This site on the putative HTH-type transcriptional regulator YtcD poses a problem of mixed chemistry. Its largely helical surface sets nonpolar side chains among charged and hydroxyl-bearing ones, so a binder has to cover the former without leaving the latter buried and unpaired. The binder here is a 124-residue nanobody. All structures and outcomes are computed predictions, and none has been tested experimentally.

Target sequence: MTQQERSMFNCPVEATLSLIGGKYKPIILWHLIKEPLHYMELQRLIPGATPKMLSQQLRGLETSGMISREVIPEKPPRTIYSLTEFGTSIIPVLDVMCTWGTDYLNGLNVKTPCQKQERG

Starting nanobody: QVQLQESGGGLVQTGGSLRLSCKASGRPIIRFVMAWSRQAPGKQREFVASIRPAGIITYYSGSVKGRFTVSRDNAKETVYLQMNDLKPEDSAVYYCAAGPPGGYQRSVEDYDYWGRGTQVTVSS

Numbering is sequential along each chain and follows no antibody scheme. Every change is in the binder, and each candidate is built from and compared with the best design so far, called the parent.

## Candidate 1: A54S and G102F

Owing to A54S in CDR2 and G102F in CDR3, the complex is predicted to strengthen. Ala54 only grazes target Pro92, whereas Ser54 rests against it and makes a backbone hydrogen bond to target Asp95. Phe102 replaces glycine's marginal contacts with a ring against target Trp30 and Lys34. Elsewhere, binder Ile30 gains target Ile91 and binder Arg52 loses target Thr99. Either change could account for the gain, and both carry forward.

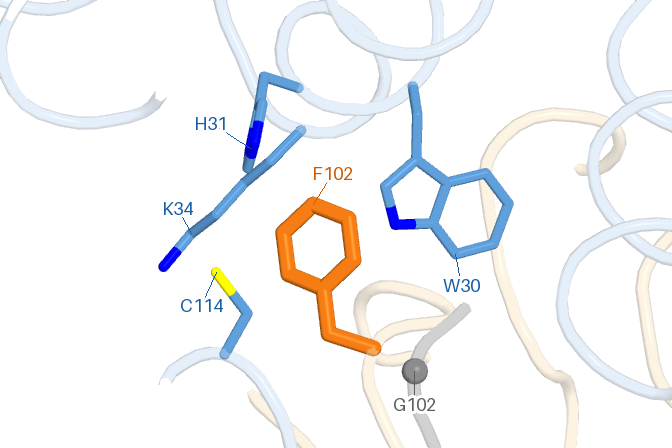
G102F, with the old residue in gray, the new side chain in orange, and target Trp30, His31, Lys34 and Cys114 in blue. Throughout, dashed lines are the polar contacts of just the one model drawn; the text goes by what most predictions agree on, which may be fewer bonds.

## Candidate 2: S54R

For the binder in complex with the target, S54R is predicted to reduce affinity greatly. Ser54 lies close against target Pro92 and Asp95, but the arginine variant cannot be placed reliably, so its contacts are unknown. The long side chain may simply lack room, despite the nearby negative charge.

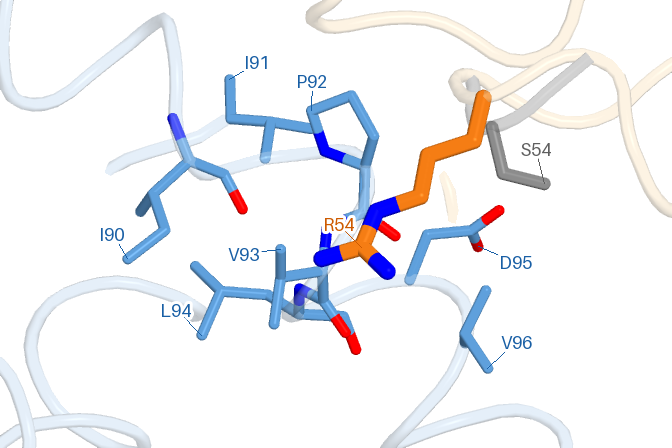
S54R laid onto the parent's pose, with target residues Ile90 through Val96.

## Candidate 3: I57S

With I57S in CDR2, predicted binding is tighter than the parent's. Ile57 lies against target Val96 and Thr99, while serine hardly reaches Thr99. However, binder Arg52 regains target Thr99, and binder Ser54 adds packing and a further hydrogen bond to target Asp95. Removing bulk plausibly lets the loop settle around the aspartate. I57S carries forward.

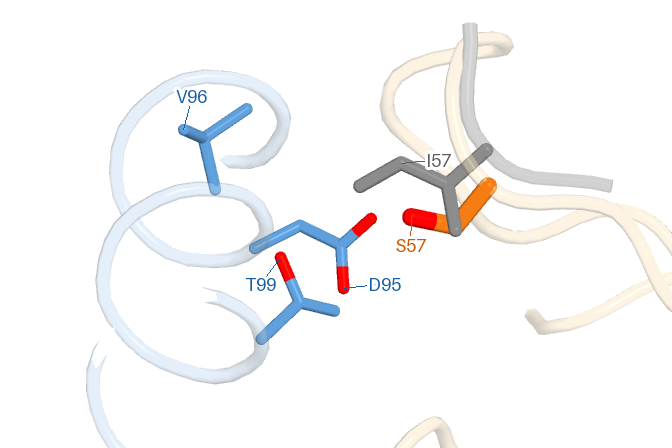
I57S beside target Asp95, Val96 and Thr99.

## Candidate 4: P53G

Owing to P53G in CDR2, the modelled complex weakens sharply. Pro53 fits against target Ile91 and Asp95, and glycine retains only a faint contact with Asp95. Losing the ring removes nonpolar surface and probably also loosens the backbone between binder Arg52 and Ser54, both partners of that aspartate.

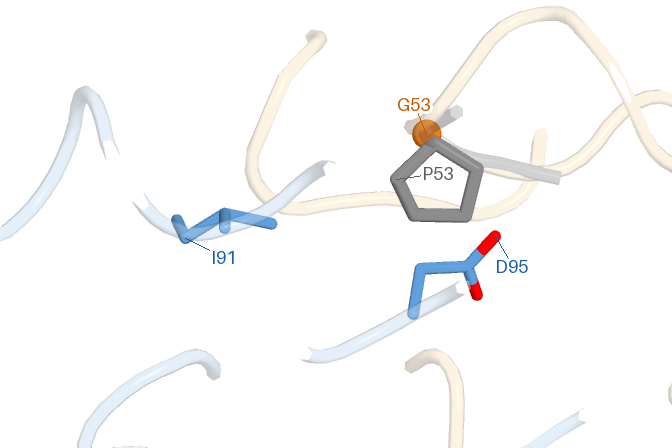
P53G beside target Ile91 and Asp95.

## Candidate 5: R52N

R52N in CDR2 is computed to be a strongly affinity-reducing change. Arg52 forms a salt bridge with target Asp95 and lies along both Asp95 and Thr99. Asparagine offers a hydrogen bond to the aspartate, but neither the charge nor the packing. A short, neutral partner appears insufficient here.

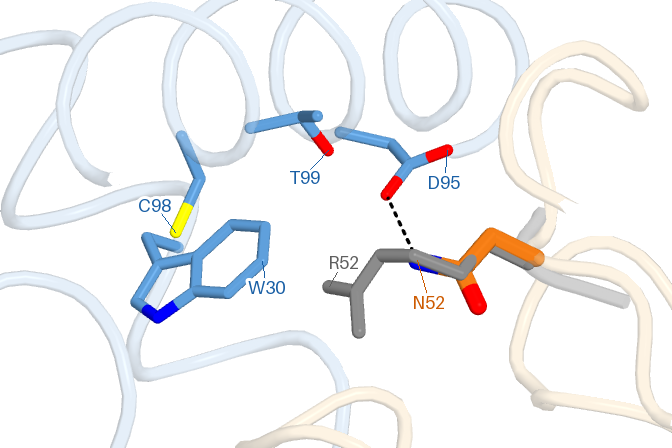
R52N with target Trp30, Asp95, Cys98 and Thr99.

## Candidate 6: R31K

With R31K in CDR1, binding is expected to be looser than the parent's. Arg31 hydrogen-bonds to target Thr88 and the backbone of target Ile33, and also contacts target Ile91. Lysine touches Ile33 and Thr88 without either bond, and binder Pro100 loses target Lys34. This suggests that arginine's spread of hydrogen-bond donors matters beyond its charge.

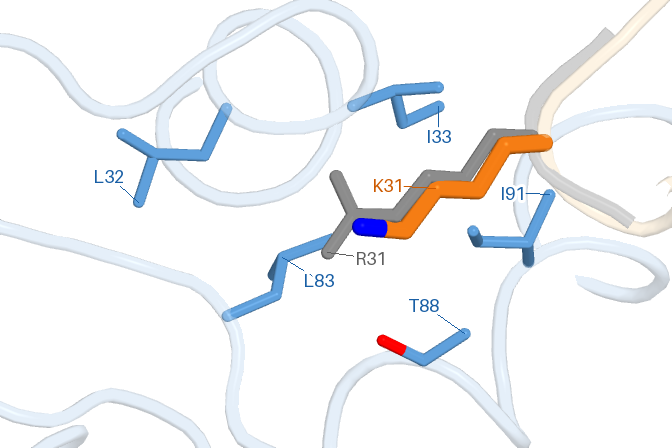
R31K among target Leu32, Ile33, Leu83, Thr88 and Ile91.

## Candidate 7: S54F

Owing to S54F, the complex is predicted to weaken greatly. Phenylalanine keeps the backbone hydrogen bond to target Asp95 and reaches target Val96, but gives up serine's side-chain bond and its close fit against target Pro92 and Asp95. The new nonpolar contact seems a poor exchange at a position suited to a small residue.

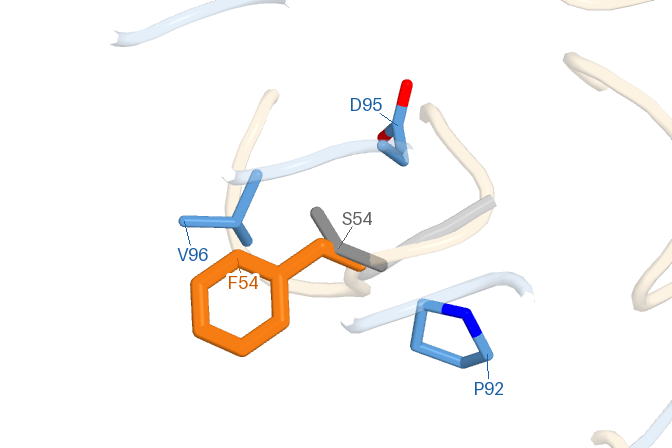
S54F beside target Pro92, Asp95 and Val96.

## Candidate 8: R52K

For the modelled complex, R52K is a strongly affinity-reducing change. Lysine still touches target Asp95, but without arginine's salt bridge or its contact with target Thr99. Binder Ser57 gains a hydrogen bond to that threonine, while binder Pro100 and Pro101 lose target Lys34 and Trp30, respectively. Arginine's reach and forked tip are probably needed to pair with the aspartate.

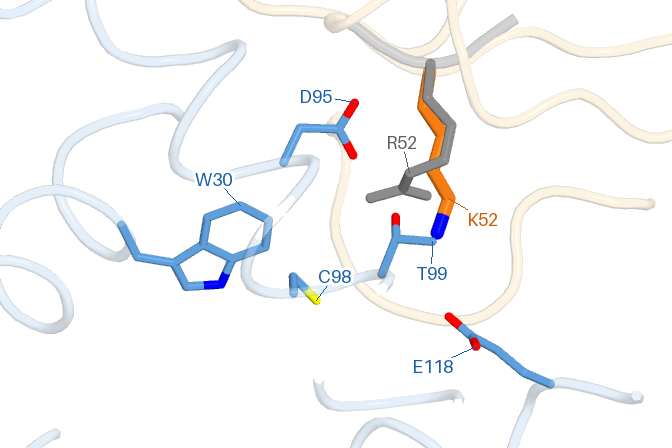
R52K with target Trp30, Asp95, Cys98, Thr99 and Glu118.

## Candidate 9: S54Y and P100S

With S54Y in CDR2 and P100S in CDR3, predicted binding is far looser than the parent's. In the parent, Ser54 engages target Pro92 and Asp95, and Pro100 meets target Lys34. The variant has no dependable bound arrangement to compare. Bulk at position 54 would fit the arginine and phenylalanine results, but the effect of P100S cannot be separated.

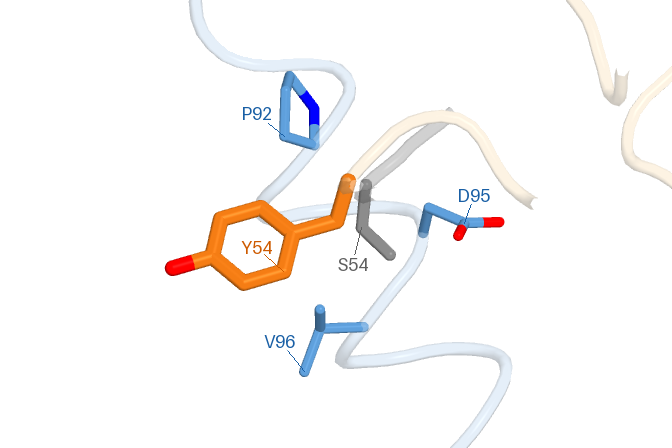
S54Y with target Pro92, Asp95 and Val96.

## Candidate 10: R31L

Owing to R31L, the computed complex weakens. Leucine contacts target Ile33 and Thr88, but its side chain cannot supply arginine's hydrogen bonds. Binder Ile30 and Pro53 also lose target Ile91, and binder Ser54 loses target Pro92. Although binder Phe102 gains target Ile33, nonpolar contact apparently does not replace the polar anchor.

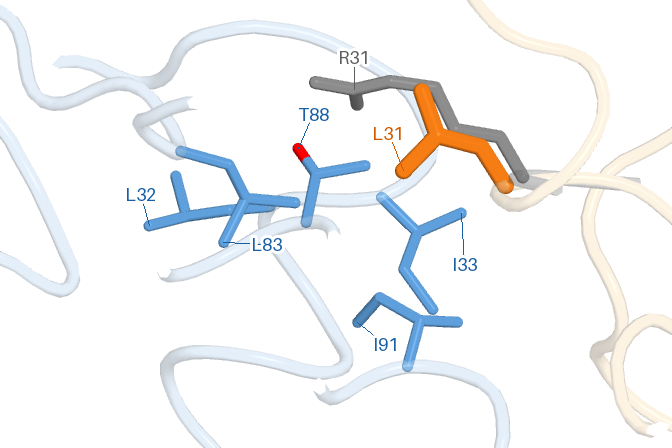
R31L among target Leu32, Ile33, Leu83, Thr88 and Ile91.

## Candidate 11: P100Y

P100Y in CDR3 is predicted to be an affinity-enhancing change. Proline contacts only target Lys34, whereas tyrosine covers both Ile33 and Lys34, and neighbouring binder Phe102 now reaches target Ile33 too. The broad ring likely helps bury the isoleucine and the hydrocarbon stem of the lysine. P100Y carries forward, joining A54S, I57S and G102F.

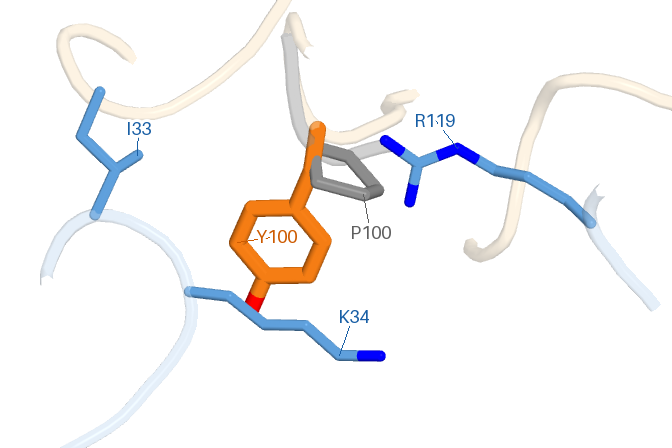
P100Y with target Ile33, Lys34 and Arg119.

## Candidate 12: R31P

With R31P, modelled binding is looser than that of the new parent. Proline only skims target Ile33 and Ile91, and arginine's bonds to target Thr88 and the Ile33 backbone disappear. Binder Arg27 also loses its bond to the backbone of target Lys34, and binder Ile30 and Pro53 lose target Ile91. Proline may both remove an anchor and distort CDR1.

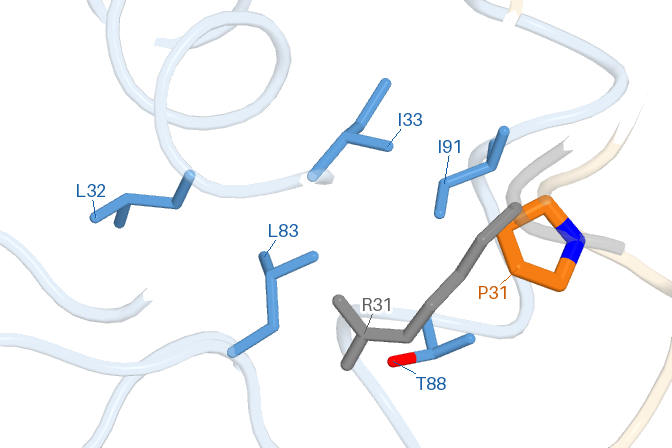
R31P among target Leu32, Ile33, Leu83, Thr88 and Ile91.

## Candidate 13: F102L and E109R

Owing to F102L and E109R, both in CDR3, the complex is expected to weaken. Phe102 spans target Trp30, Ile33 and Lys34, while leucine merely brushes target Cys114 and Gln117. Glu109 has slight contact with target Arg119, and Arg109 finds no lasting partner. Lost aromatic packing is a plausible cause, though the charge reversal may contribute.

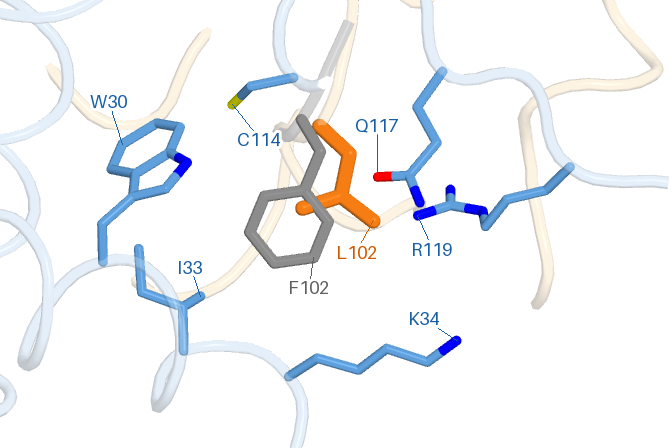
F102L with target Trp30, Ile33, Lys34, Cys114, Gln117 and Arg119.

## Candidate 14: P101G and F102S

Together, P101G and F102S in CDR3 reduce predicted affinity. Pro101 sits against target Trp30 and Ile33, whereas glycine makes no stable contact. Ser102 keeps target Trp30 but loses Ile33 and Lys34. Farther along the loop, binder Tyr104 loses its contact with target Thr102 and its hydrogen bond to target Asn106. Less nonpolar surface and a more flexible loop could both matter, and neither change is tested alone.

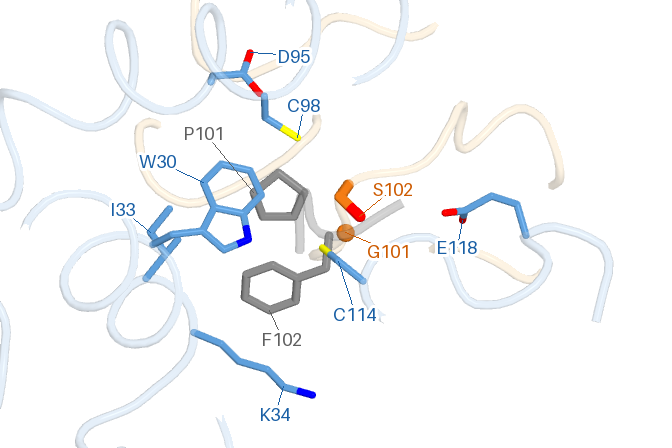
P101G and F102S with target residues including Trp30, Ile33 and Lys34.

## Candidate 15: R31Y and F102I

With R31Y in CDR1 and F102I in CDR3, computed binding is looser than the parent's. Tyr31 lies against target Ile33, Thr88 and Ile91 but lacks arginine's hydrogen bonds. Ile102 leaves target Trp30, Ile33 and Lys34 for glancing contacts with Cys98 and Arg119. Among other shifts, binder Arg27 and Tyr104 gain hydrogen bonds, while binder Ile30 and Ser54 lose packing. The gains apparently fall short, and either change could be responsible for the decline.

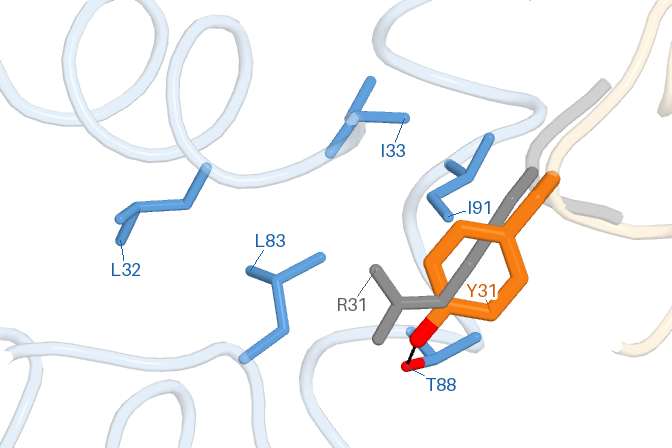
R31Y among target Leu32, Ile33, Leu83, Thr88 and Ile91.

## Candidate 16: Y100E

Owing to Y100E, the modelled complex weakens. Glutamate still touches target Lys34, but no salt bridge appears, and binder positions 100 and 102 both lose target Ile33. Covering this patch seems more useful than offering the lysine an opposite charge.

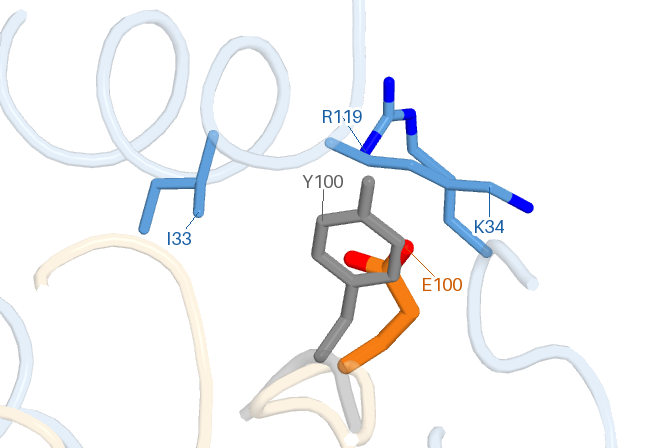
Y100E with target Ile33, Lys34 and Arg119.

## Candidate 17: Y100W

Y100W is predicted to be a roughly affinity-neutral change. Tryptophan covers target Ile33 and Lys34 just as tyrosine does, which suggests that an aromatic face suffices and a larger one adds little. The parent keeps Tyr100.

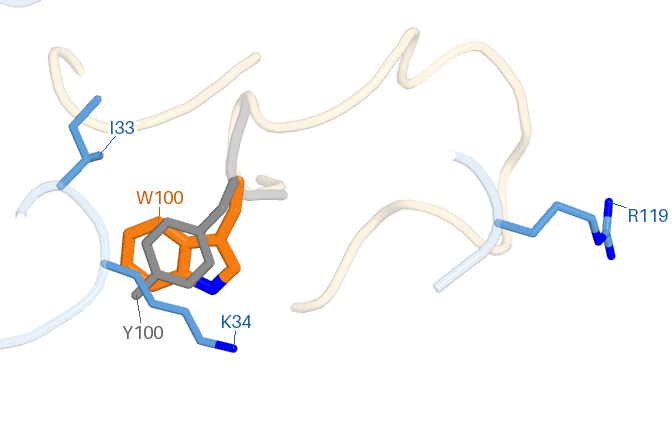
Y100W with target Ile33, Lys34 and Arg119.

## Candidate 18: G99N

With G99N in CDR3, predicted binding is about the same as the parent's. Neither glycine nor asparagine makes sustained contact with the target, consistent with a position that contributes little directly. The change is not kept.

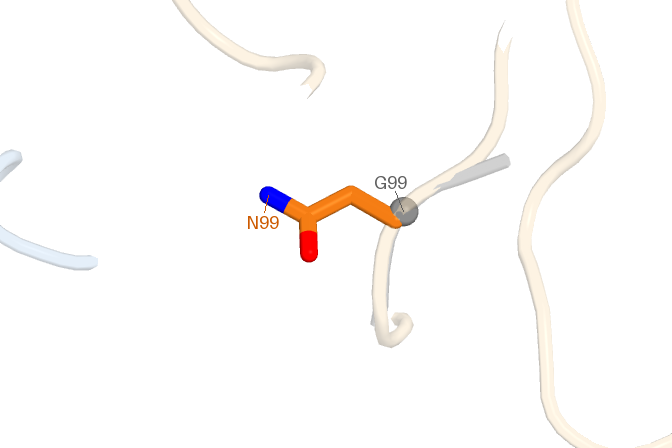
G99N, with no target residue close enough to be drawn.

## The resulting design and the target's preferences

The best design overall is candidate 11, carrying A54S, I57S, P100Y and G102F. It is predicted to bind far better than the starting nanobody, and its interface is modelled with confidence.

Final sequence: QVQLQESGGGLVQTGGSLRLSCKASGRPIIRFVMAWSRQAPGKQREFVASIRPSGISTYYSGSVKGRFTVSRDNAKETVYLQMNDLKPEDSAVYYCAAGYPFGYQRSVEDYDYWGRGTQVTVSS

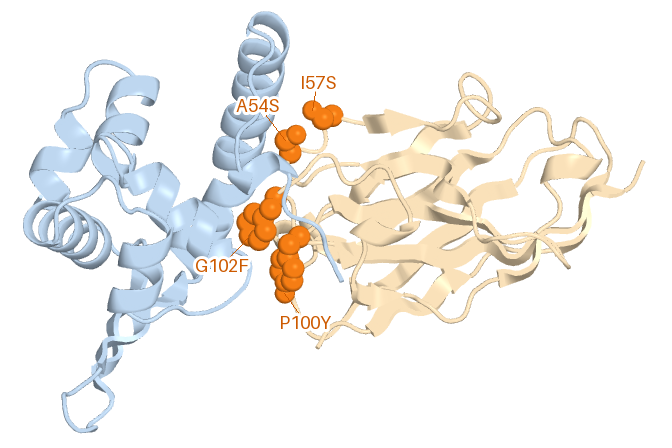
The whole final complex, with the target in pale blue, the binder in pale orange, and side chains that differ from the start as orange spheres.

Around target Asp95, the predictions favor a compact CDR2: arginine at 52 for the salt bridge, proline at 53 for close packing, and small residues at 54 and 57, with Ser54 hydrogen-bonding to the aspartate. In CDR1, they favor Arg31, bonded to target Thr88 and the target Ile33 backbone. Over target Trp30, Ile33 and Lys34, they favor a run of CDR3 rings: tyrosine or tryptophan at 100, then Pro101 and Phe102, although the evidence for these last two comes only from paired changes.

The largest predicted losses accompany bulk at binder position 54, glycine at 53, or replacement of Arg52. The predictions also argue against glutamate at 100, and against treating lysine as a substitute for arginine at either 31 or 52.